# Designing a minibinder for a gamma-crystallin M2-like protein

The target is a gamma-crystallin M2-like protein from a bony vertebrate, possibly a single domain of it. Its site spans several strands, nearby loops and a short helix near the C-terminus.

Target sequence: MGKIIFYEGKNFSGHHFECSNDCADLMCHFSHCNSIRVESGCFMIYENSNYTGNQYYLRRGEYPDFHHWMGVSDSVSSCRLIPKVSYCF

Starting binder, a helical protein of 91 residues: MKSEKEIEKEIIKWLEKKEKKIKNVVENAEEDKQDEIVEEFKNFLKKVLKDKGLSDEIIEQWAKQIIYGMSLEPDNYYNLVKQLIEFLKSQ

Structure prediction before any mutation:
Amino acid sequence: MGKIIFYEGKNFSGHHFECSNDCADLMCHFSHCNSIRVESGCFMIYENSNYTGNQYYLRRGEYPDFHHWMGVSDSVSSCRLIPKVSYCF
Amino acid sequence: MKSEKEIEKEIIKWLEKKEKKIKNVVENAEEDKQDEIVEEFKNFLKKVLKDKGLSDEIIEQWAKQIIYGMSLEPDNYYNLVKQLIEFLKSQ
């Protein structure tokens, strides 16, 4: 179980959506993602739905624009919690 | 000059040799061994990419992206290496 927050605007601005686990389709929650906070756990984020397209590993931390995860666009459409097994309670 | 095609081939070769080990580590939930593979791959990437002017931080990010990506989907490394090559071309 983790915590990742997707923001439509840069610098954690605008509408946001929070996930705690895998999400195969983020497009029903937002159209663009320009900043991210990872509060707990580690996530893989994906350009396209269903865990496809370019993907980026995000450790716990703040990503104020898509260059901070080395992305090339504001397209983030799915995510997976990386199963690093340690007690994440 | 080492071309992006040569770099891609070297990285694929390394990952092909480690694919079985990575699958076993994931199947057995051996987190410490996964971190060892990440470190090993990071050191390999430092050598292969030494002339590309990348910081240790960026190389570590790519090592984690590729190894953890393989942990989620073991056959995905061809796509992950292509993504790295696209990144190198954009530098």

The target's strands present M44, Y46, Q55, Y56, Y57, R80 and L81. Its loops add N54, M70 and I82 to V85, and the helix carries S86 and Y87.

All structures here are computational models, and binding effects are predicted by scoring their interfaces, not measured. Each trial changes the template, meaning the best design so far, and is compared with it.

## Helices 2 and 3 along the target's Y57

Trial 1 is I58V + Q65H. The binder's I58 grazes the target's M70, while Q65 lies against Y56 and Y57 and hydrogen-bonds to the Y57 backbone. The predicted effect is strongly negative. V58 rests on M70, and H65 keeps the glutamine's contacts and adds a bond to the W69 backbone. However, the binder's Q61 loses its backbone bond, Y68 leaves the target's I82, and K64 comes near the like-charged R59. The rigid histidine ring may satisfy its own partners at its neighbours' expense.

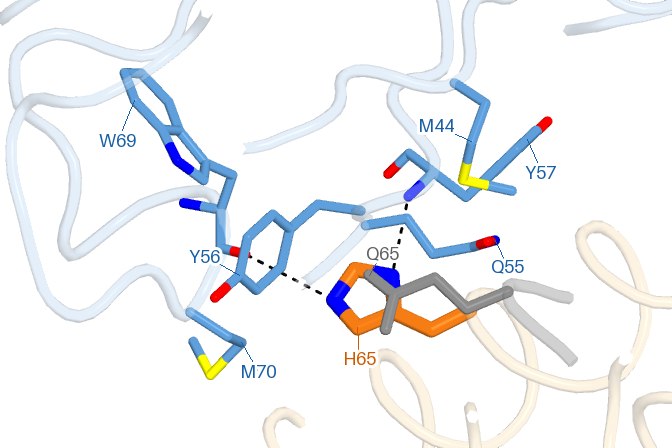
Q65H near the target's Y56, Y57 and W69, with the old side chain gray, the new one orange and target residues blue. Here and below, any dashes link polar atoms that lie close in one sampled model; the text follows the consensus of the predictions, so the two can differ.

Trial 2, E31Q + K64Q, replaces binder residues that touch the target's K84 and Y57, respectively. It is predicted to impair binding. Q31 moves to V85 and bonds to the Y87 backbone, while Q64 stays on Y57. Leaving K84 may be a cost, but either change could be responsible.

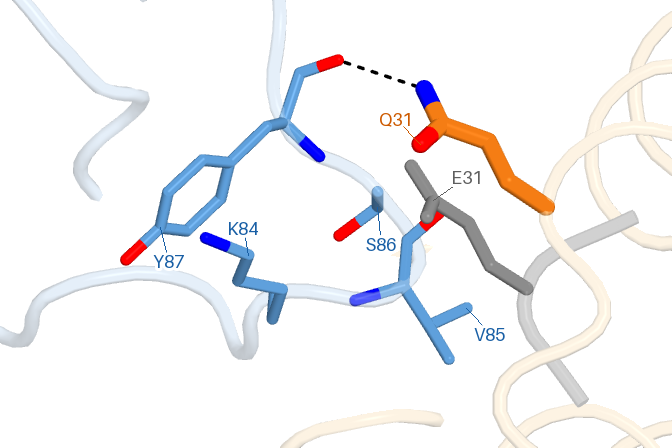
E31Q beside the target's K84, V85 and Y87.

## The strands and M70, opposite helices 3 and 4

Trial 3 combines Q65P + Q83Y. Like Q65, the binder's Q83 bonds to the target's backbone, in its case at Q55, and it also touches N54. The pair is predicted to impair binding severely, and no reliable complex emerges. Proline cannot donate a hydrogen bond and tends to break helices, while tyrosine may be too bulky to approach the strand.

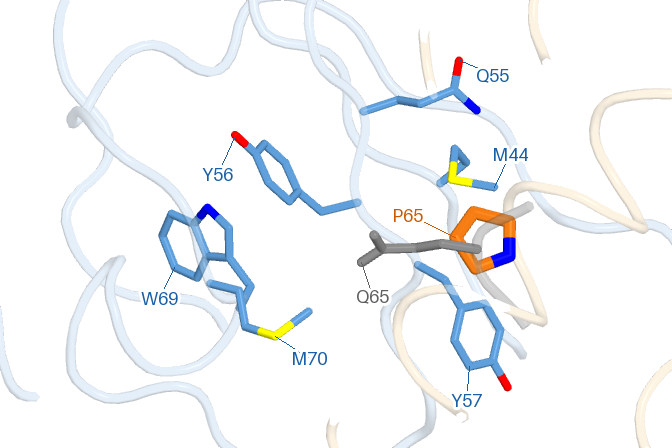
Q65P laid onto the template's pose, near the target's Y56 and Y57.

In trial 4, L72E + F87L, the binder's original leucine nestles among the target's M44, R80 and I82, and its phenylalanine covers M70. The predicted effect is heavily negative, with no dependable binding mode. Although R80 offers an opposite charge, a carboxylate probably suits the greasy M44 and I82 poorly. The smaller L87 may also contribute.

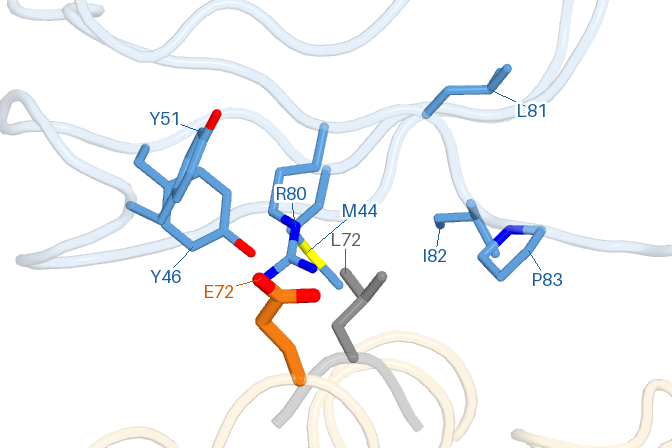
L72E laid onto the template's pose, among the target's M44, R80 and I82.

Trial 5 makes the changes D35N + Q61F + Q83N + F87T. The binder's D35 has no stable partner, Q61 and Q83 bond to the target's backbone at Y57 and Q55, and Q61 and F87 both touch M70. Predicted binding falls sharply, and the placement becomes uncertain. Phenylalanine cannot make the bond from Q61, asparagine may fall short of the strand, and threonine offers M70 less surface.

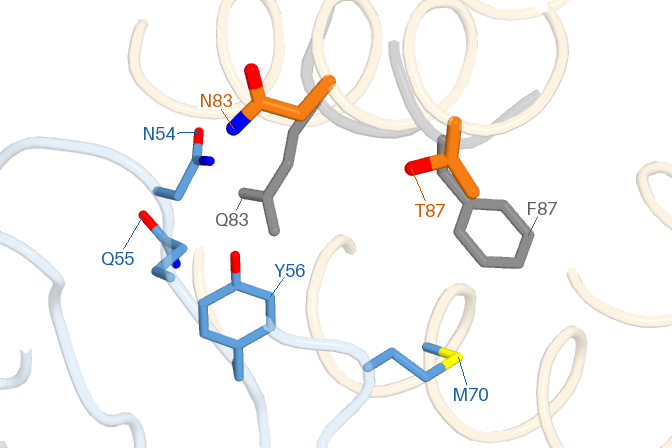
Q83N and F87T laid onto the template's pose, near the target's N54, Q55 and M70.

## From the target's C-terminal segment across the strands

Trial 6 is E31R + Y68W. The binder's E31 touches the target's K84, and Y68 spans Y57 and I82. The predicted effect is strongly negative. The binder shifts, bringing both new side chains onto the target's F89, though W68 still touches Y57. Meanwhile the binder's Q61 loses its backbone bond, K64 leaves Y57 and L72 leaves R80. The larger ring may not fit the original seat, and arginine may be repelled by K84.

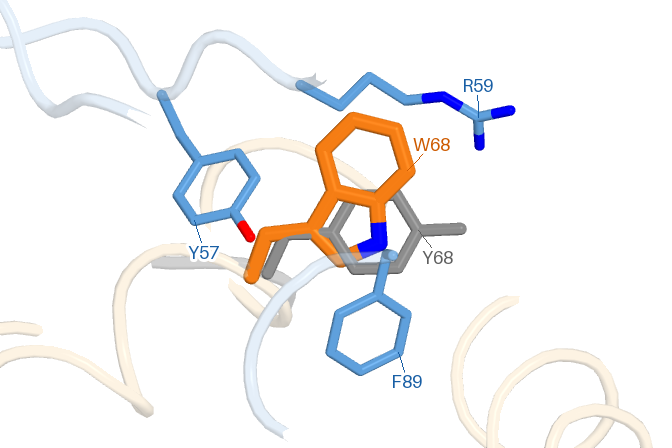
Y68W near the target's Y57, R59 and F89, with the old binder laid onto the new pose.

Trial 7, E31S + Q65F, alters the binder's contact with the target's K84 and its bond to the Y57 backbone. It is predicted to impair binding greatly, leaving no trustworthy pose. Phenylalanine could pack against tyrosines, but it has no polar group for the strand, and serine may be too short to reach K84.

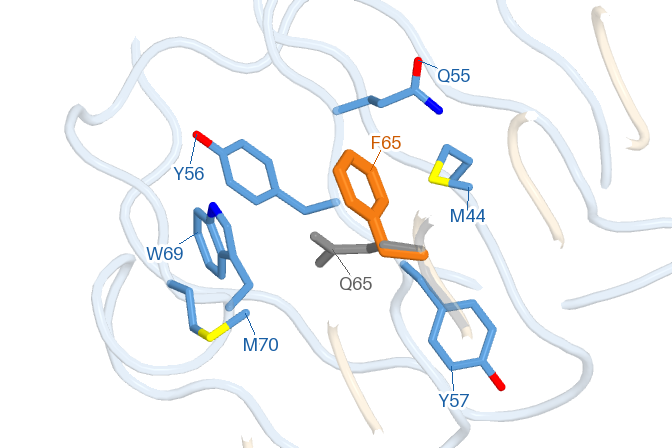
Q65F laid onto the template's pose, beside the target's Y56 and Y57.

With Q65L + L72D, trial 8 replaces the glutamine on the target's Y56 and Y57 and the leucine on M44, R80 and I82. The predicted effect is very negative, and the complex cannot be modelled with confidence. The likely problem is reversed chemistry: hydrocarbon where a hydrogen bond was, and charge where nonpolar packing was.

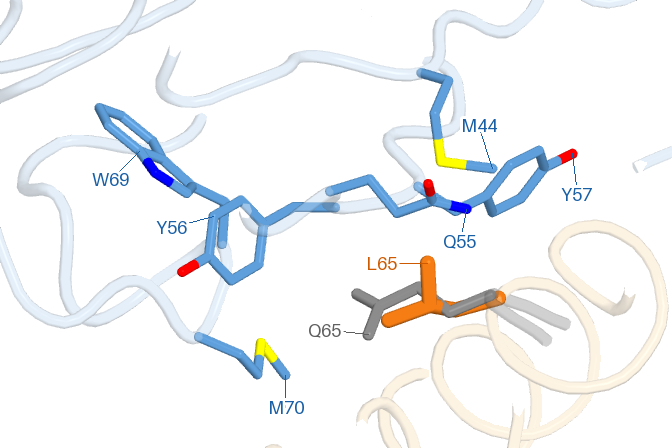
Q65L beside the target's Q55, Y56 and Y57.

Trial 9 is I58A + Q61N + K64E + N76G. In the template, I58 brushes the target's M70, Q61 touches M70 and bonds to the Y57 backbone, K64 lies on Y57, and N76 bonds to Q55. A large loss of binding is predicted. E64 stays on Y57 and forms a salt bridge with the target's R59, and N61 also turns to R59, while A58 and G76 have no lasting contacts. Exposed polar pairings probably do not repay the lost bonds to the strand.

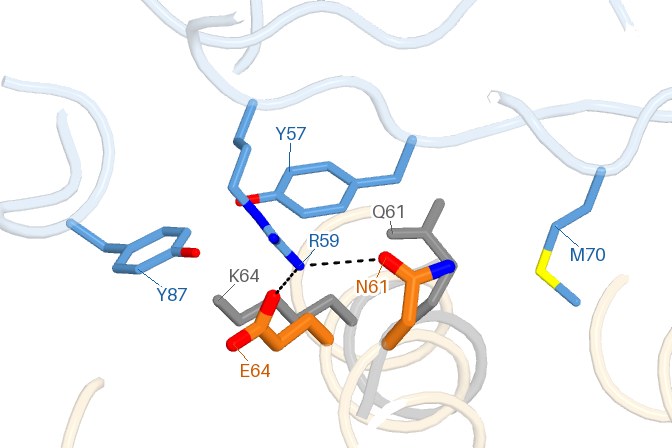
K64E and Q61N near the target's Y57, R59 and M70.

Trial 10 pairs E31Y + I58V, changing the binder residue on the target's K84 and the one at the fringe of M70. It is predicted to improve binding, and this design becomes the template. Y31 lies against both P83 and K84, while V58 still only skims M70. A flat ring suits proline and the hydrocarbon stem of lysine, so tyrosine is the likelier contributor, though it is not tested alone. The presence of I58V here also points suspicion at Q65H in trial 1.

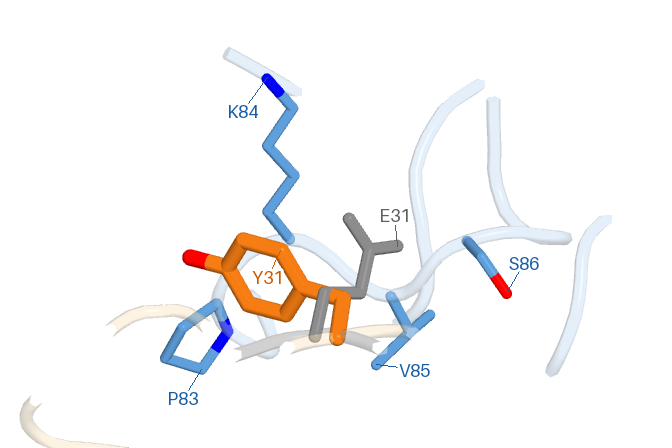
E31Y beside the target's P83, K84 and V85.

## The M44 and I82 patch and its neighbours

Trial 11 is L72N + N76E. The binder's L72 now touches the target's P83 as well as M44, R80 and I82, and N76 bonds to Q55. The predicted effect is strongly negative, with no convincing docked structure. Even an uncharged polar residue seems a poor substitute for leucine, although E76 may also disturb the bond to Q55.

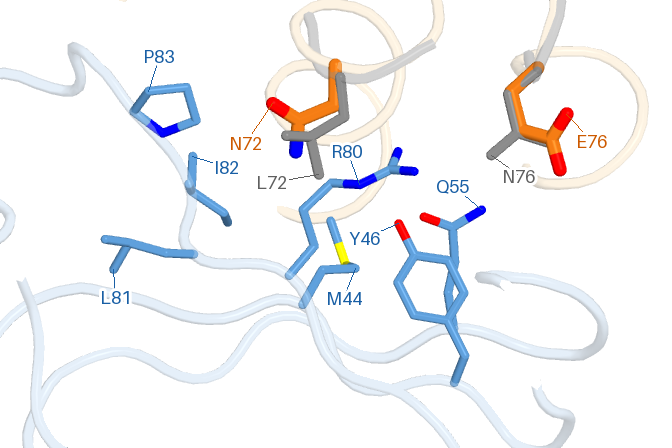
L72N and N76E near the target's M44, Q55, R80 and I82.

Trial 12 makes the changes Y68A + L72K + N76P + L80M. The template's Y68 contacts the target's Y57, I82, V85 and Y87, and hydrogen-bonds to Y87. L72 covers the M44 patch, and N76 and L80 both meet Q55. This set is predicted to impair binding severely and yields no reliable pose. The lost ring, a positive charge near the target's R80 and a proline in helix 4 are all plausible causes.

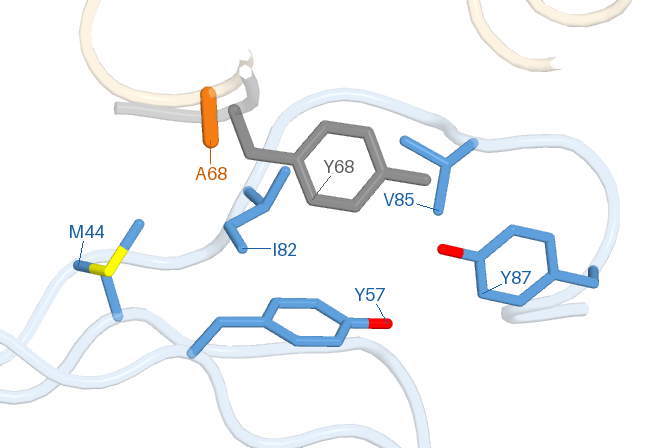
Y68A laid onto the template's pose, among the target's Y57, I82, V85 and Y87.

Trial 13, Y68W + F87W, enlarges the binder's rings on the target's Y57 and I82 and on M70. The predicted effect is markedly negative. W87 stays on M70, but the binder shifts, with W68 on the target's Y57, Y87 and F89. The binder's Y31 loses K84, and L72 loses R80. Both trials containing W68 show a shift and a contact with F89, suggesting that tryptophan pulls the interface out of register.

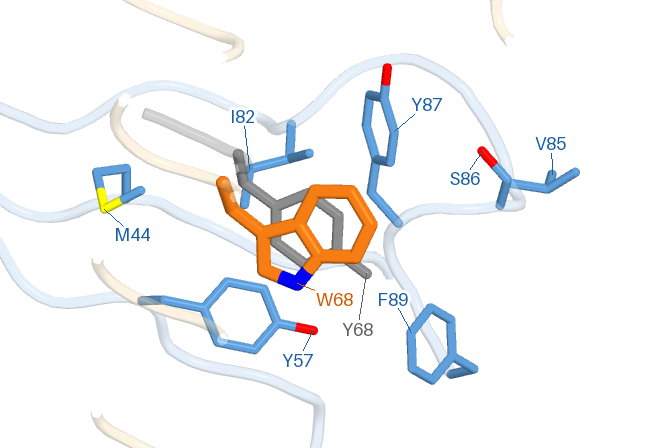
Y68W among the target's Y57, I82, Y87 and F89.

## The interface around the target's Y87 and M70

Trial 14 is E19A + D35E + E39K + W62L. The binder's E19 and E39 have no regular target partners, D35 bonds to the target's S86 and touches Y87, and W62 rests on M70. The predicted effect is positive, and all these changes enter the template. E35 keeps Y87 without the S86 bond, L62 keeps M70, and A19 and K39 remain out of contact. The binder's Q65 gains a bond to the Q55 backbone. A smaller residue at 62 may let helix 3 settle closer, but no single change can be credited.

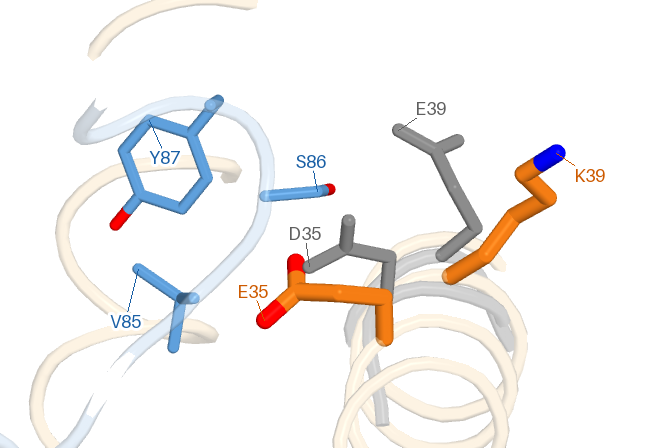
D35E and E39K near the target's V85, S86 and Y87.

Trial 15 combines E35D + L62Y + Q65S + L72E. In the template, E35 touches the target's Y87, L62 touches M70, and Q65 bonds to the backbone at both Q55 and Y57. L72 lies on M44 and R80, and its backbone bonds to R80. Predicted binding drops steeply, and no pose is credible. Earlier templates hold D35 and a large ring at 62, so the short serine and charged glutamate are the likelier causes.

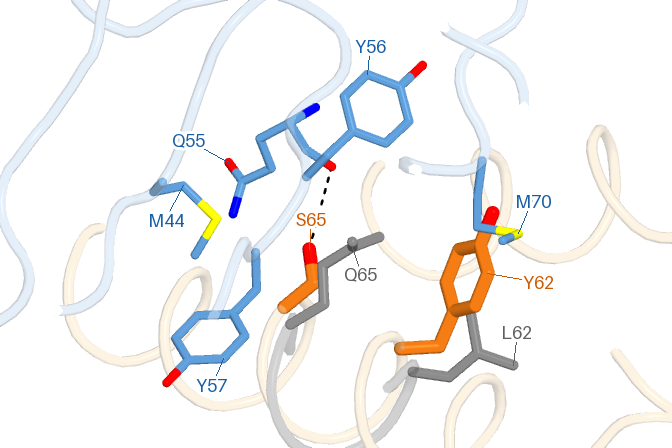
Q65S and L62Y near the target's Q55, Y57 and M70.

Trial 16 is Q61M + L62I + Q83M + F87Q. The binder's Q61, L62 and F87 surround the target's M70, and Q61 and Q83 bond to the backbone at Y57 and Q55. It is predicted to impair binding substantially. M61 keeps M70 and M83 spreads over N54, Q55 and Y56, but neither bonds to the strand. I62 and Q87 only graze the target, and the binder's Q65 loses its Q55 bond. The added packing apparently cannot offset lost backbone bonds and looser cover of M70.

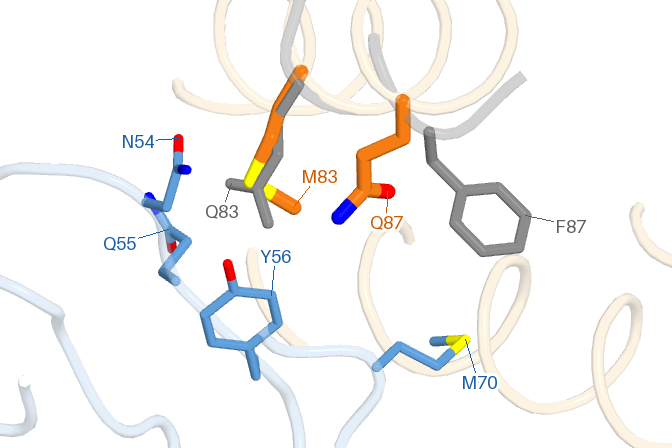
Q83M and F87Q near the target's N54, Q55, Y56 and M70.

## The resulting complex

The best design is that of trial 14, which carries E19A + E31Y + D35E + E39K + I58V + W62L. It is predicted to bind better than the starting design, with a confidently modelled interface.

Final sequence: MKSEKEIEKEIIKWLEKKAKKIKNVVENAEYDKQEEIVKEFKNFLKKVLKDKGLSDEVIEQLAKQIIYGMSLEPDNYYNLVKQLIEFLKSQ

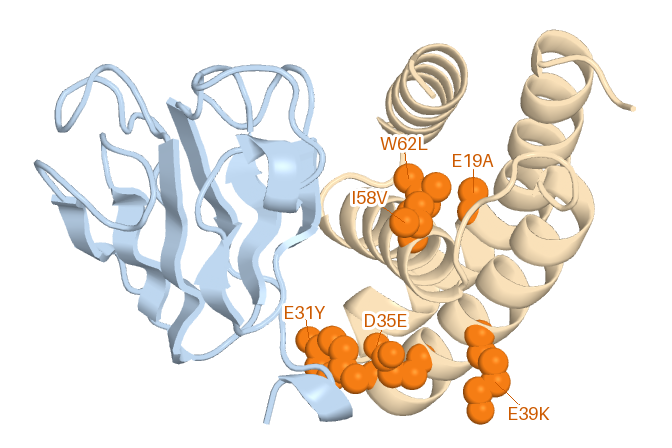
The final complex, with the target pale blue, the binder pale orange and side chains that differ from the start as orange spheres.

## What the target wants from a binder

The predictions favor glutamines at binder positions 61, 65 and 83, long and flexible enough to hydrogen-bond to the target's backbone at Q55 and Y57. The binder's N76 and L80 support them at Q55, and K64 lies on Y57.

Around this polar core, they favor nonpolar packing: the binder's L72 on the target's M44 and R80, Y68 across Y57, I82 and V85, and L62 and F87 on M70. At the rim, Y31 suits the target's P83 and K84, and E35 rests on Y87.

They disfavor polar or charged residues at 72, tryptophan at 68 and every tested replacement of those glutamines, although changes always come in groups, so these preferences are inferences. New salt bridges are a poor guide: one between the binder's E73 and the target's R80 recurs in designs predicted to bind less well. The predictions favor keeping the backbone bonds and central packing intact while refining the rim.